Interviewer: What surface does this nanobody cover?

Designer: A patch of helices, strands and loops on an archaeal pyridoxamine 5'-phosphate oxidase N-terminal domain-containing protein, with many basic side chains and some aromatic ones. All structures and binding effects here come from computation, not measurement.

Interviewer: The target is: MTFANDKLRNFVKEVSRGIVATIESDGQPHISVKNGRLRRDGTLELWNVFGGETVLNIEANPRVCVTFTDFNEVKGYRFKGLGKIEREGERFTKVKENLARANWVLRALIRVHVKEVTLISQKPDEVNKKIF

The starting nanobody, numbered sequentially along its chain, is: QVQLQESGGGLVQAGESLRLSCAASGGTSRLNFMGWFRQAPGKEREFVASISLRDGKPYAMDFVKGRFTISRDNSKNTLYLQMNSLKPEDTAVYYCAARAGFFPGFDAEDYLYWGQGTQVTVSS

Folding the sequences together gives this model.
């Protein structure tokens, strides 16, 4: 998986917060904000600090869309894929421990298996360009 | 773009104090956290302390609590680490680091911007 290169991973790390779209049981869109990381294996990792509707939506319908956008430069990346909820494992435990140092409680780790990455941009020749 | 420059390292005796400084320049308005890591020979960089640039809240590892104080000069984009009661096990290269993210970072992989490092050597 070569799409998760250093440039993209660093962009996600610097922006830090993704806007996460999920599907409610009645088909209504739901949007939340989650901190996250793009891993070297191409999965997008989002940190769920509060138990919430985002996790319930993903458990019922795994389709997600996540954007990481630099609002100052008005550019970023849109990730589409399928989410899976993790509540145990080495990565979950490490993130939980780090967040606890800041008095936050990790309730779930959302792992997105990315199927498509497109650009967010104001430039006509870049906007919606598929890079994965 | 963001540049970090450490100073203030040196050779001291156990029990003495040092103050490290880190000057930040180049696009610093997007930074949310600055902090210090250290690397002893043969070991990986480890988190020492950080401070939120938004609200000034500090974070420090237990092994330095009570001895090290992190602070920032609001007018100059300068980060300080006051190190008191130094021990030989504090000997390491100390690195200034910075990040734009909104979570405090506790691992080196969480930080994008790094200084060149300053050596602190504590003799017994």
């Amino acid at each position: 998986m070569t799409f998760a290169n250093d440039k993209l991973r660093n962009f996600v790390k610097e922006v830090s917060r993704g806007i996460v779209a999920t599907i409610e049981s009645d088909g209504q869109p739901h949007i939340s904000v989650k901190n996250g990381r793009l891993r070297r294996d191409g999965t997008l990792e989002l940190w769920n600090v509060f138990g919430g509707e985002t996790v319930l939506n993903i458990e019922a319908n795994p389709r997600v869309c996540v954007t990481f956008t630099d609002f100052n430069e008005v550019k970023g990346y849109r990730f589409k894929g399928l989410g899976k909820i993790e509540r145990e494992g080495e990565r979950f435990t490490k993130v939980k421990e780090n967040l606890a140092r800041a008095n936050w409680v990790l309730r779930a780790l959302i792992r997105v298996h990315v199927k498509e990455v497109t650009l967010i941009s104001q430039k006509p020749d870049e906007v919606n360009k598929k890079i994965f | 773009q963001v540049q970090l420059q450490e100073s203030g390292g040196g050779l001291v005796q156990a029990g003495e104090s040092l103050r490290l400084s880190c000057a930040a320049s180049g696009g610093t308005s997007r930074l949310n956290f600055m902090g210090w890591f250290r690397q002893a020979p043969g070991k990986e960089r480890e988190f020492v302390a950080s401070i939120s640039l938004r609200d000034g809240k500090p974070y420090a590892m237990d092994f330095v609590k009570g001895r090290f104080t992190i602070s920032r000069d609001n007018s100059k984009n300068t980060l300080y680490l006051q190190m008191n009661s130094l021990k030989p096990e504090d000997t390491a290269v100390y690195y200034c680091a910075a990040r734009a993210g909104f979570f405090p970072g506790f691992d080196a992989e969480d930080y994008l911007y790094w200084g060149q490092g300053t050596q602190v050597t504590v003799s017994s």

Each mutant builds on the working design, the best so far. What about R30Y with F103L? In CDR1, R30 forms a salt bridge with target E14; in CDR3, F103 nestles against target N35, W47, L99 and W104.

Designer: Predicted affinity falls. Y30 touches E14 without pairing charges, and L103 keeps the same neighbours with a smaller side chain. Either could be responsible.

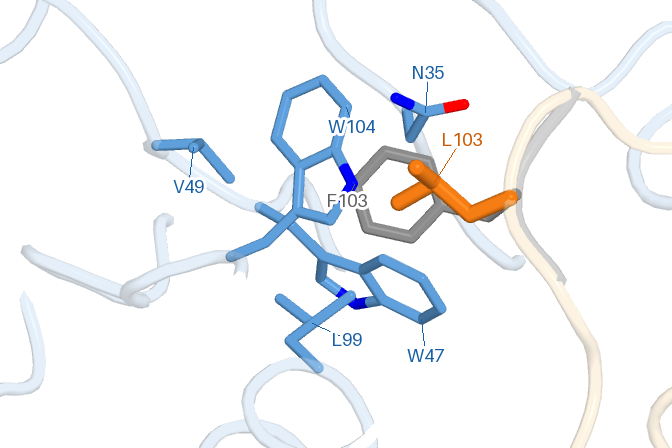
F103L near target N35, W47 and W104, with old side chains gray, new ones orange and target residues blue. Here and below, any dashes link polar atoms that lie close in one sampled model; the discussion ignores those that don't recur across predictions.

Interviewer: And F102Q with E109K, both in CDR3? F102 lies against target R17. E109 bridges to target R39 and R91 and has a backbone hydrogen bond to K13.

Designer: Computed binding goes down sharply, with no reliable placement for the nanobody. Lysine facing those arginines plausibly turns attraction into repulsion.

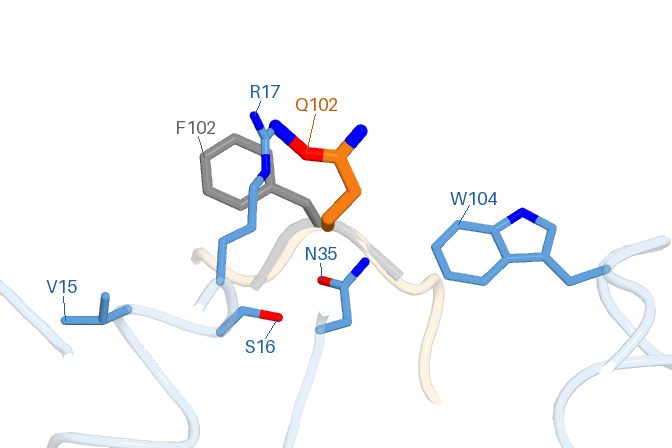
F102Q beside target S16, R17 and N35.

Interviewer: What of R30H, A100H and F103L? R30 and A100 both meet target E14, and F103 has its largely hydrophobic pocket.

Designer: Predicted affinity falls steeply, and the pose is uncertain. Histidine may crowd position 100, but the mutations can't be separated.

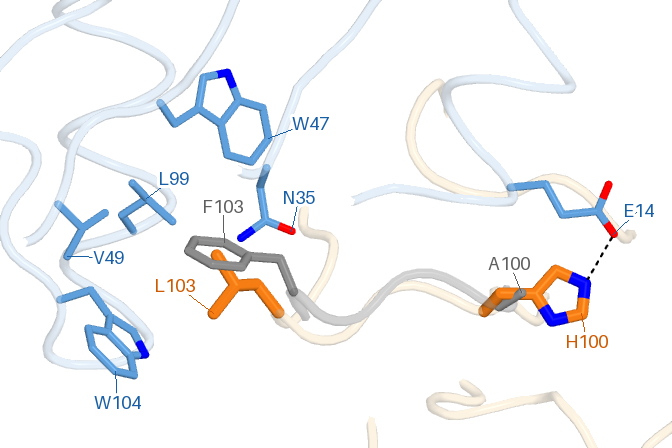
F103L and A100H with target E14, W47 and W104.

Interviewer: Take E109D, D110R and Y113F. E109 pairs with target R39 and R91, D110 pairs with target R37, and Y113 hydrogen-bonds to target E14.

Designer: Computed binding goes far down, leaving no trustworthy pose. Shortening one acid, reversing another's charge and removing a hydroxyl could each cost a polar contact.

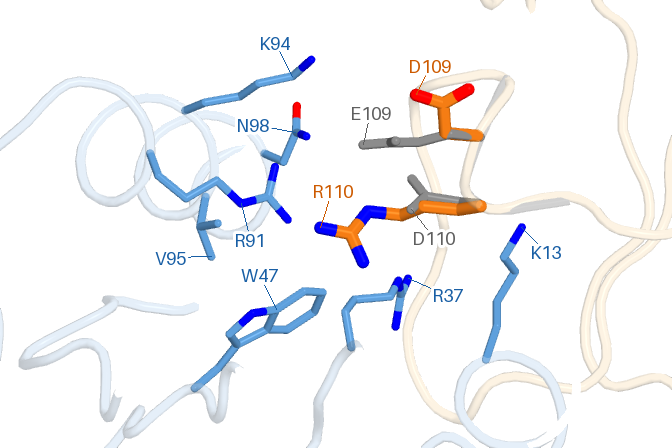
E109D and D110R laid onto the earlier pose, near target R37 and R91.

Interviewer: How about F102D with G105S? F102 rests on target R17, while G105 has no lasting contact.

Designer: Predicted affinity rises, making this the working design. D102 forms a salt bridge with R17 and hydrogen-bonds to target N35, while S105 grazes target N98. F103 gains target V49 and F50, though D107 loses a hydrogen bond to N98. An acid beside R17 is the likeliest benefit, but serine may contribute.

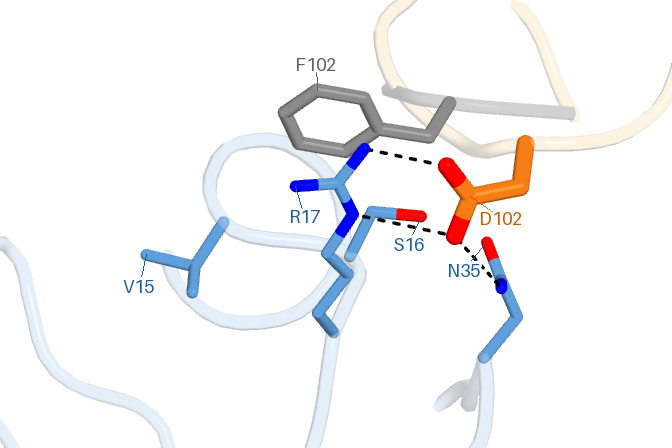
F102D beside target R17 and N35.

Interviewer: Then S105H, D107Y and D110T? S105 brushes target N98, and the aspartates pair with target K94 and R37 respectively.

Designer: Computed binding goes down heavily, and no dependable pose emerges. Removing acids while adding bulk may suit this basic surface poorly.

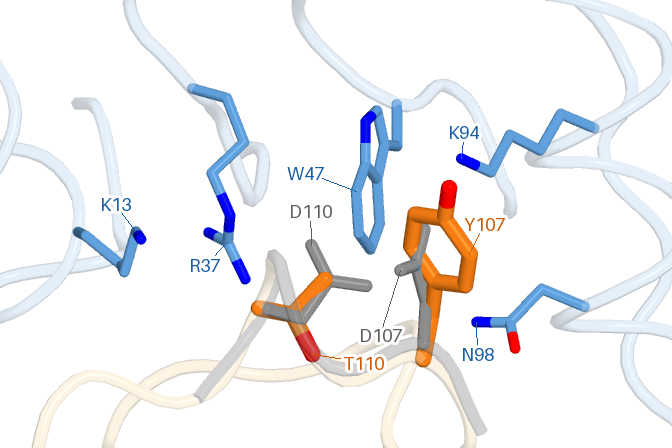
D107Y and D110T laid onto the earlier pose, near target R37, K94 and N98.

Interviewer: What happens with R30L and L112F? R30 now bridges to target E14 and D70, and L112, in CDR3, leans on target N10, K13 and E14.

Designer: Predicted affinity holds about level, so neither is kept. L30 loses touch with the target, F112 keeps the same neighbours, and E109 gains a bridge to target K94. The R30 bridges seem dispensable, unless those changes compensate.

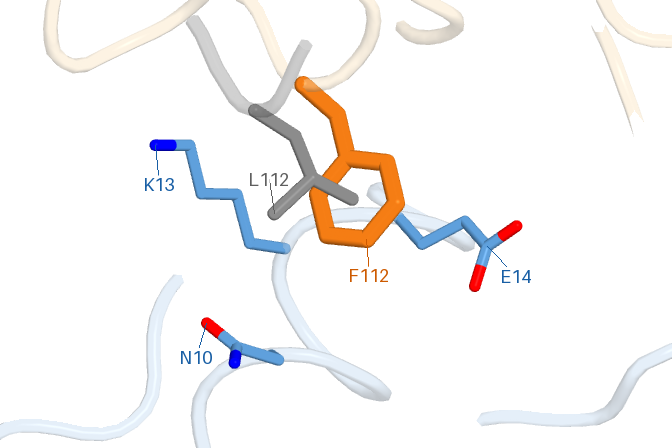
L112F against target N10, K13 and E14.

Interviewer: And F106Y with D110E? F106 lies against target N98 and R101, with a backbone hydrogen bond to N98. D110 pairs with target R37.

Designer: Down goes computed binding. Y106 retains only R101, although E110 still pairs with R37. D102 loses its backbone bond to target N35, and F103 loses target F50, so these small additions may shift the loop.

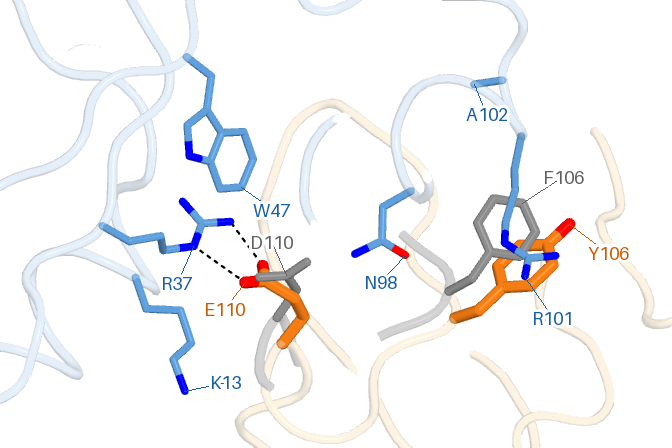
F106Y and D110E near target R37, N98 and R101.

Interviewer: Consider Y59F with F103I. Y59, in CDR2, touches target A102; F103 meets target N35, V49, F50, L99 and W104.

Designer: Predicted affinity falls a long way. F59 still touches A102, but I103 keeps only N35 and W104, and D102 loses some hold on N35. A smaller, branched side chain probably underfills the pocket.

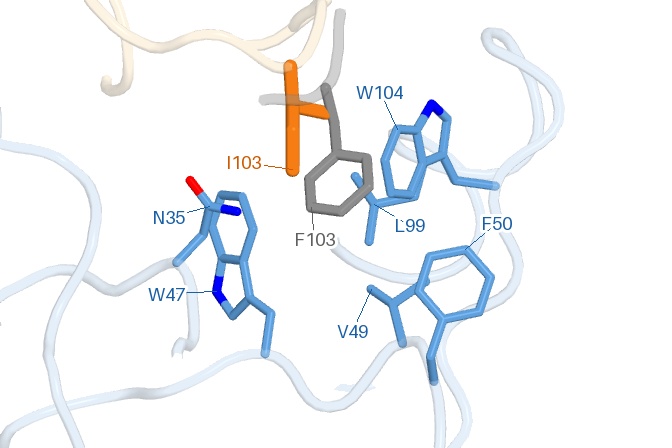
F103I among target N35, V49, F50, L99 and W104.

Interviewer: What about R99D with D110L? The nanobody's R99 sits near the like charge of target R37, which D110 pairs with.

Designer: Computed binding goes down. D99 takes over the salt bridge, while L110 lies against R37 and target W47. Perhaps an acid serves better from position 110.

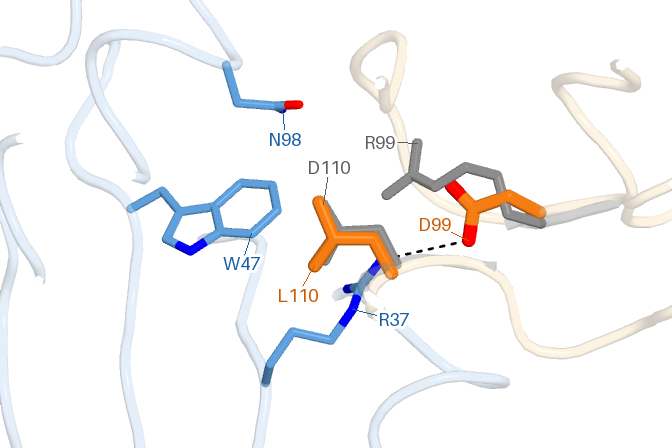
D110L and R99D around target R37 and W47.

Interviewer: And R99L, D107R and L112A? R99 faces target R37, D107 pairs with target K94, and L112 touches target N10, K13 and E14.

Designer: Computed binding goes up, and all three enter the working design. The nanobody's L99 makes no stable contact, A112 keeps K13 and E14, and D110 gains hydrogen bonds to R37 and target N98. R107 rests against K94 and N98, near the positive charges of K94 and target R91, and R30 lets go of E14. Relieving repulsion at R37 may outweigh those costs, but no mutation is isolated.

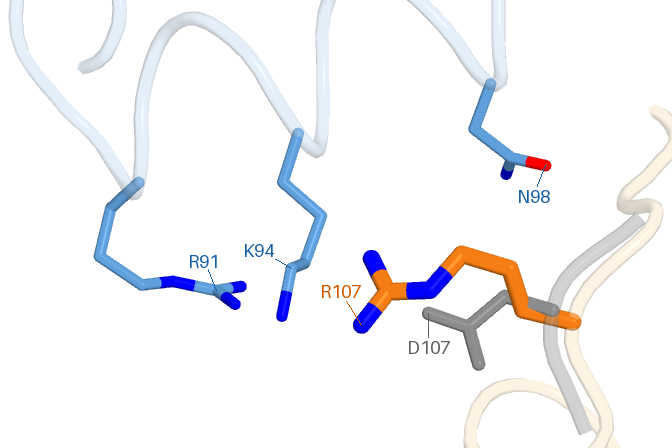
D107R beside target R91, K94 and N98.

Interviewer: How do A100V and G101S fare? A100 only skims target E14 and S16, and G101 skims target S16 and N35.

Designer: Predicted affinity rises, so both join the working design. V100 presses against E14 and S16, with backbone hydrogen bonds to S16 and target R37, while S101 makes only light contacts. D110 gains target W47, and E109 regains target R91 but loses its backbone bond to K13. Slightly larger residues may seat the loop more snugly.

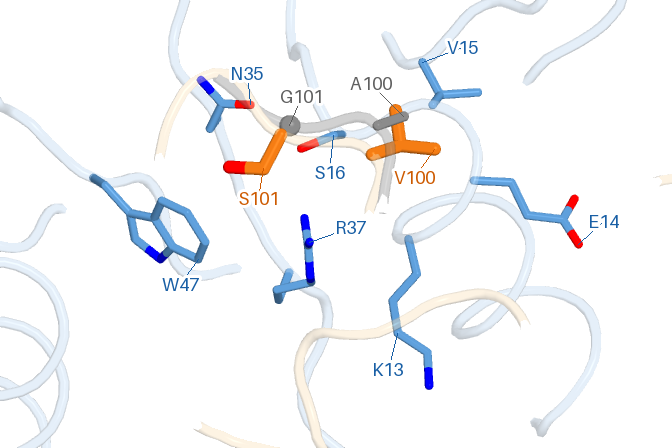
A100V and G101S near target E14, S16, N35 and R37.

Interviewer: Take R30K, F103L and E109W. R30 pairs with target D70, F103 fills its pocket, and E109 pairs with target R39 and R91.

Designer: There is a large fall in predicted affinity, with no convincing pose. Tryptophan cannot replace those salt bridges, and leucine may fit the pocket loosely.

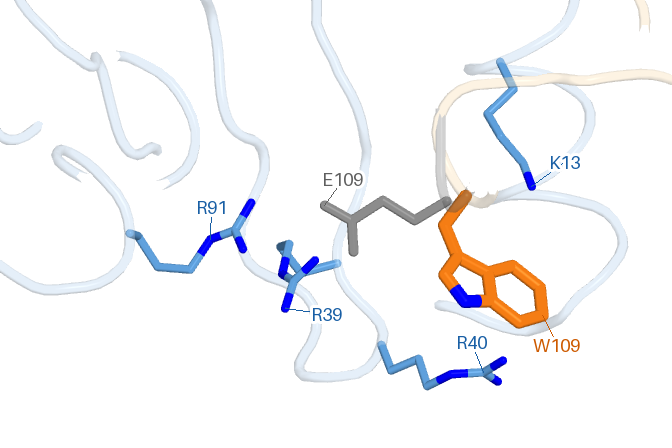
E109W laid onto the earlier pose, near target R39 and R91.

Interviewer: What of L99I with S101R? The nanobody's L99 grazes target R37, and S101 brushes target S16, N35, R37 and W47.

Designer: Computed binding goes down markedly. I99 makes no lasting contact, and the new arginine lies against N35 and W47, close to the positive R37. V100 loses target E14 and its backbone bond to S16, and R30 loses target D70. Bulk and repulsion probably displace the loop.

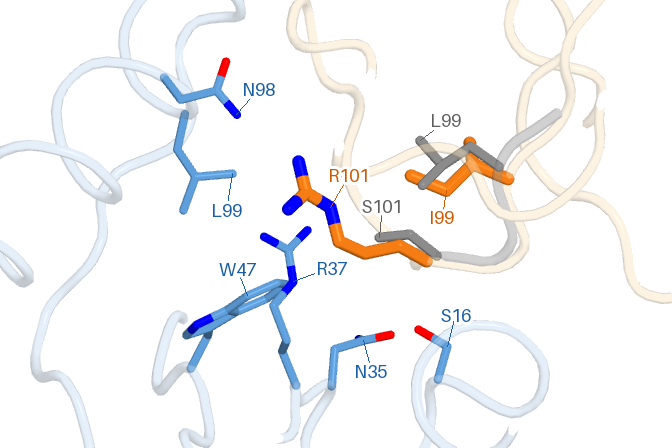
S101R and L99I near target N35, R37 and W47.

Interviewer: And F103Y with P104N? F103 contacts target N35, W47, V49, F50, L99 and W104, and P104 touches target A102.

Designer: Predicted affinity falls sharply, and the placement becomes unreliable. The pocket may not accommodate a hydroxyl, and losing proline may loosen the loop.

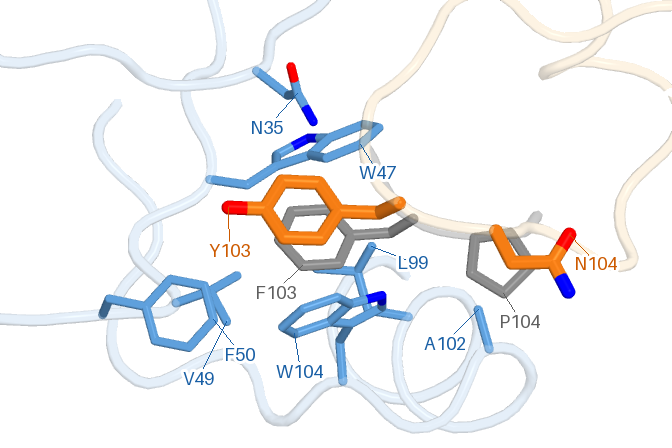
F103Y and P104N near target F50, A102 and W104.

Interviewer: What about F103Y with D110L? F103 occupies that same pocket. D110 pairs with target R37, touches W47 and hydrogen-bonds to N98.

Designer: Computed binding goes down steeply, again without a credible pose. Tyrosine may be at fault, but leucine also removes a well-connected acid.

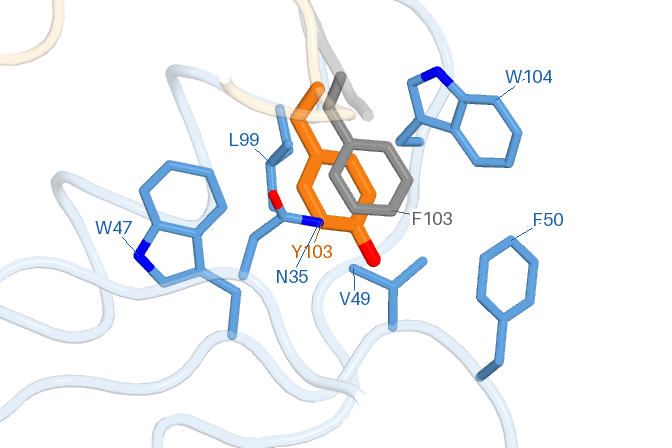
F103Y laid onto the earlier pose, among target W47, F50 and W104.

Interviewer: Which design comes out best overall?

Designer: The one carrying R99L, A100V, G101S, F102D, G105S, D107R and L112A. Its predicted affinity is far above the start's, and its interface is confidently modelled.

Its sequence is: QVQLQESGGGLVQAGESLRLSCAASGGTSRLNFMGWFRQAPGKEREFVASISLRDGKPYAMDFVKGRFTISRDNSKNTLYLQMNSLKPEDTAVYYCAALVSDFPSFRAEDYAYWGQGTQVTVSS

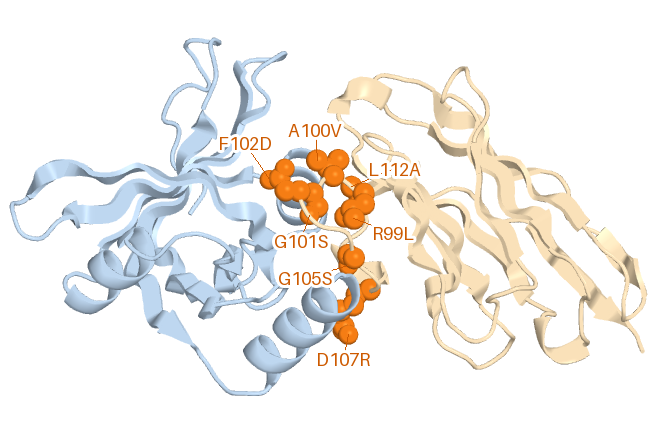
The final complex, with the target pale blue, the nanobody pale orange and side chains that differ from the start as orange spheres.

Interviewer: So what does this target want from a binder?

Designer: The predictions favor an interface carried by CDR3, with acids at 102 for target R17, at 109 for target R39 and R91, and at 110 for target R37. They favor phenylalanine at 103 for the pocket around target W47, F50 and W104; every mutant replacing it lowers predicted affinity, though always alongside other changes. Valine at 100 suits target E14 and S16, while P104, S105 and F106 cover the helix bearing target N98, R101 and A102. Positions 30, 107 and 112 appear more flexible in what they accept.

The predictions argue against bulk at 101, against losing the acids at 109 and 110, and against positive charge beside target R37.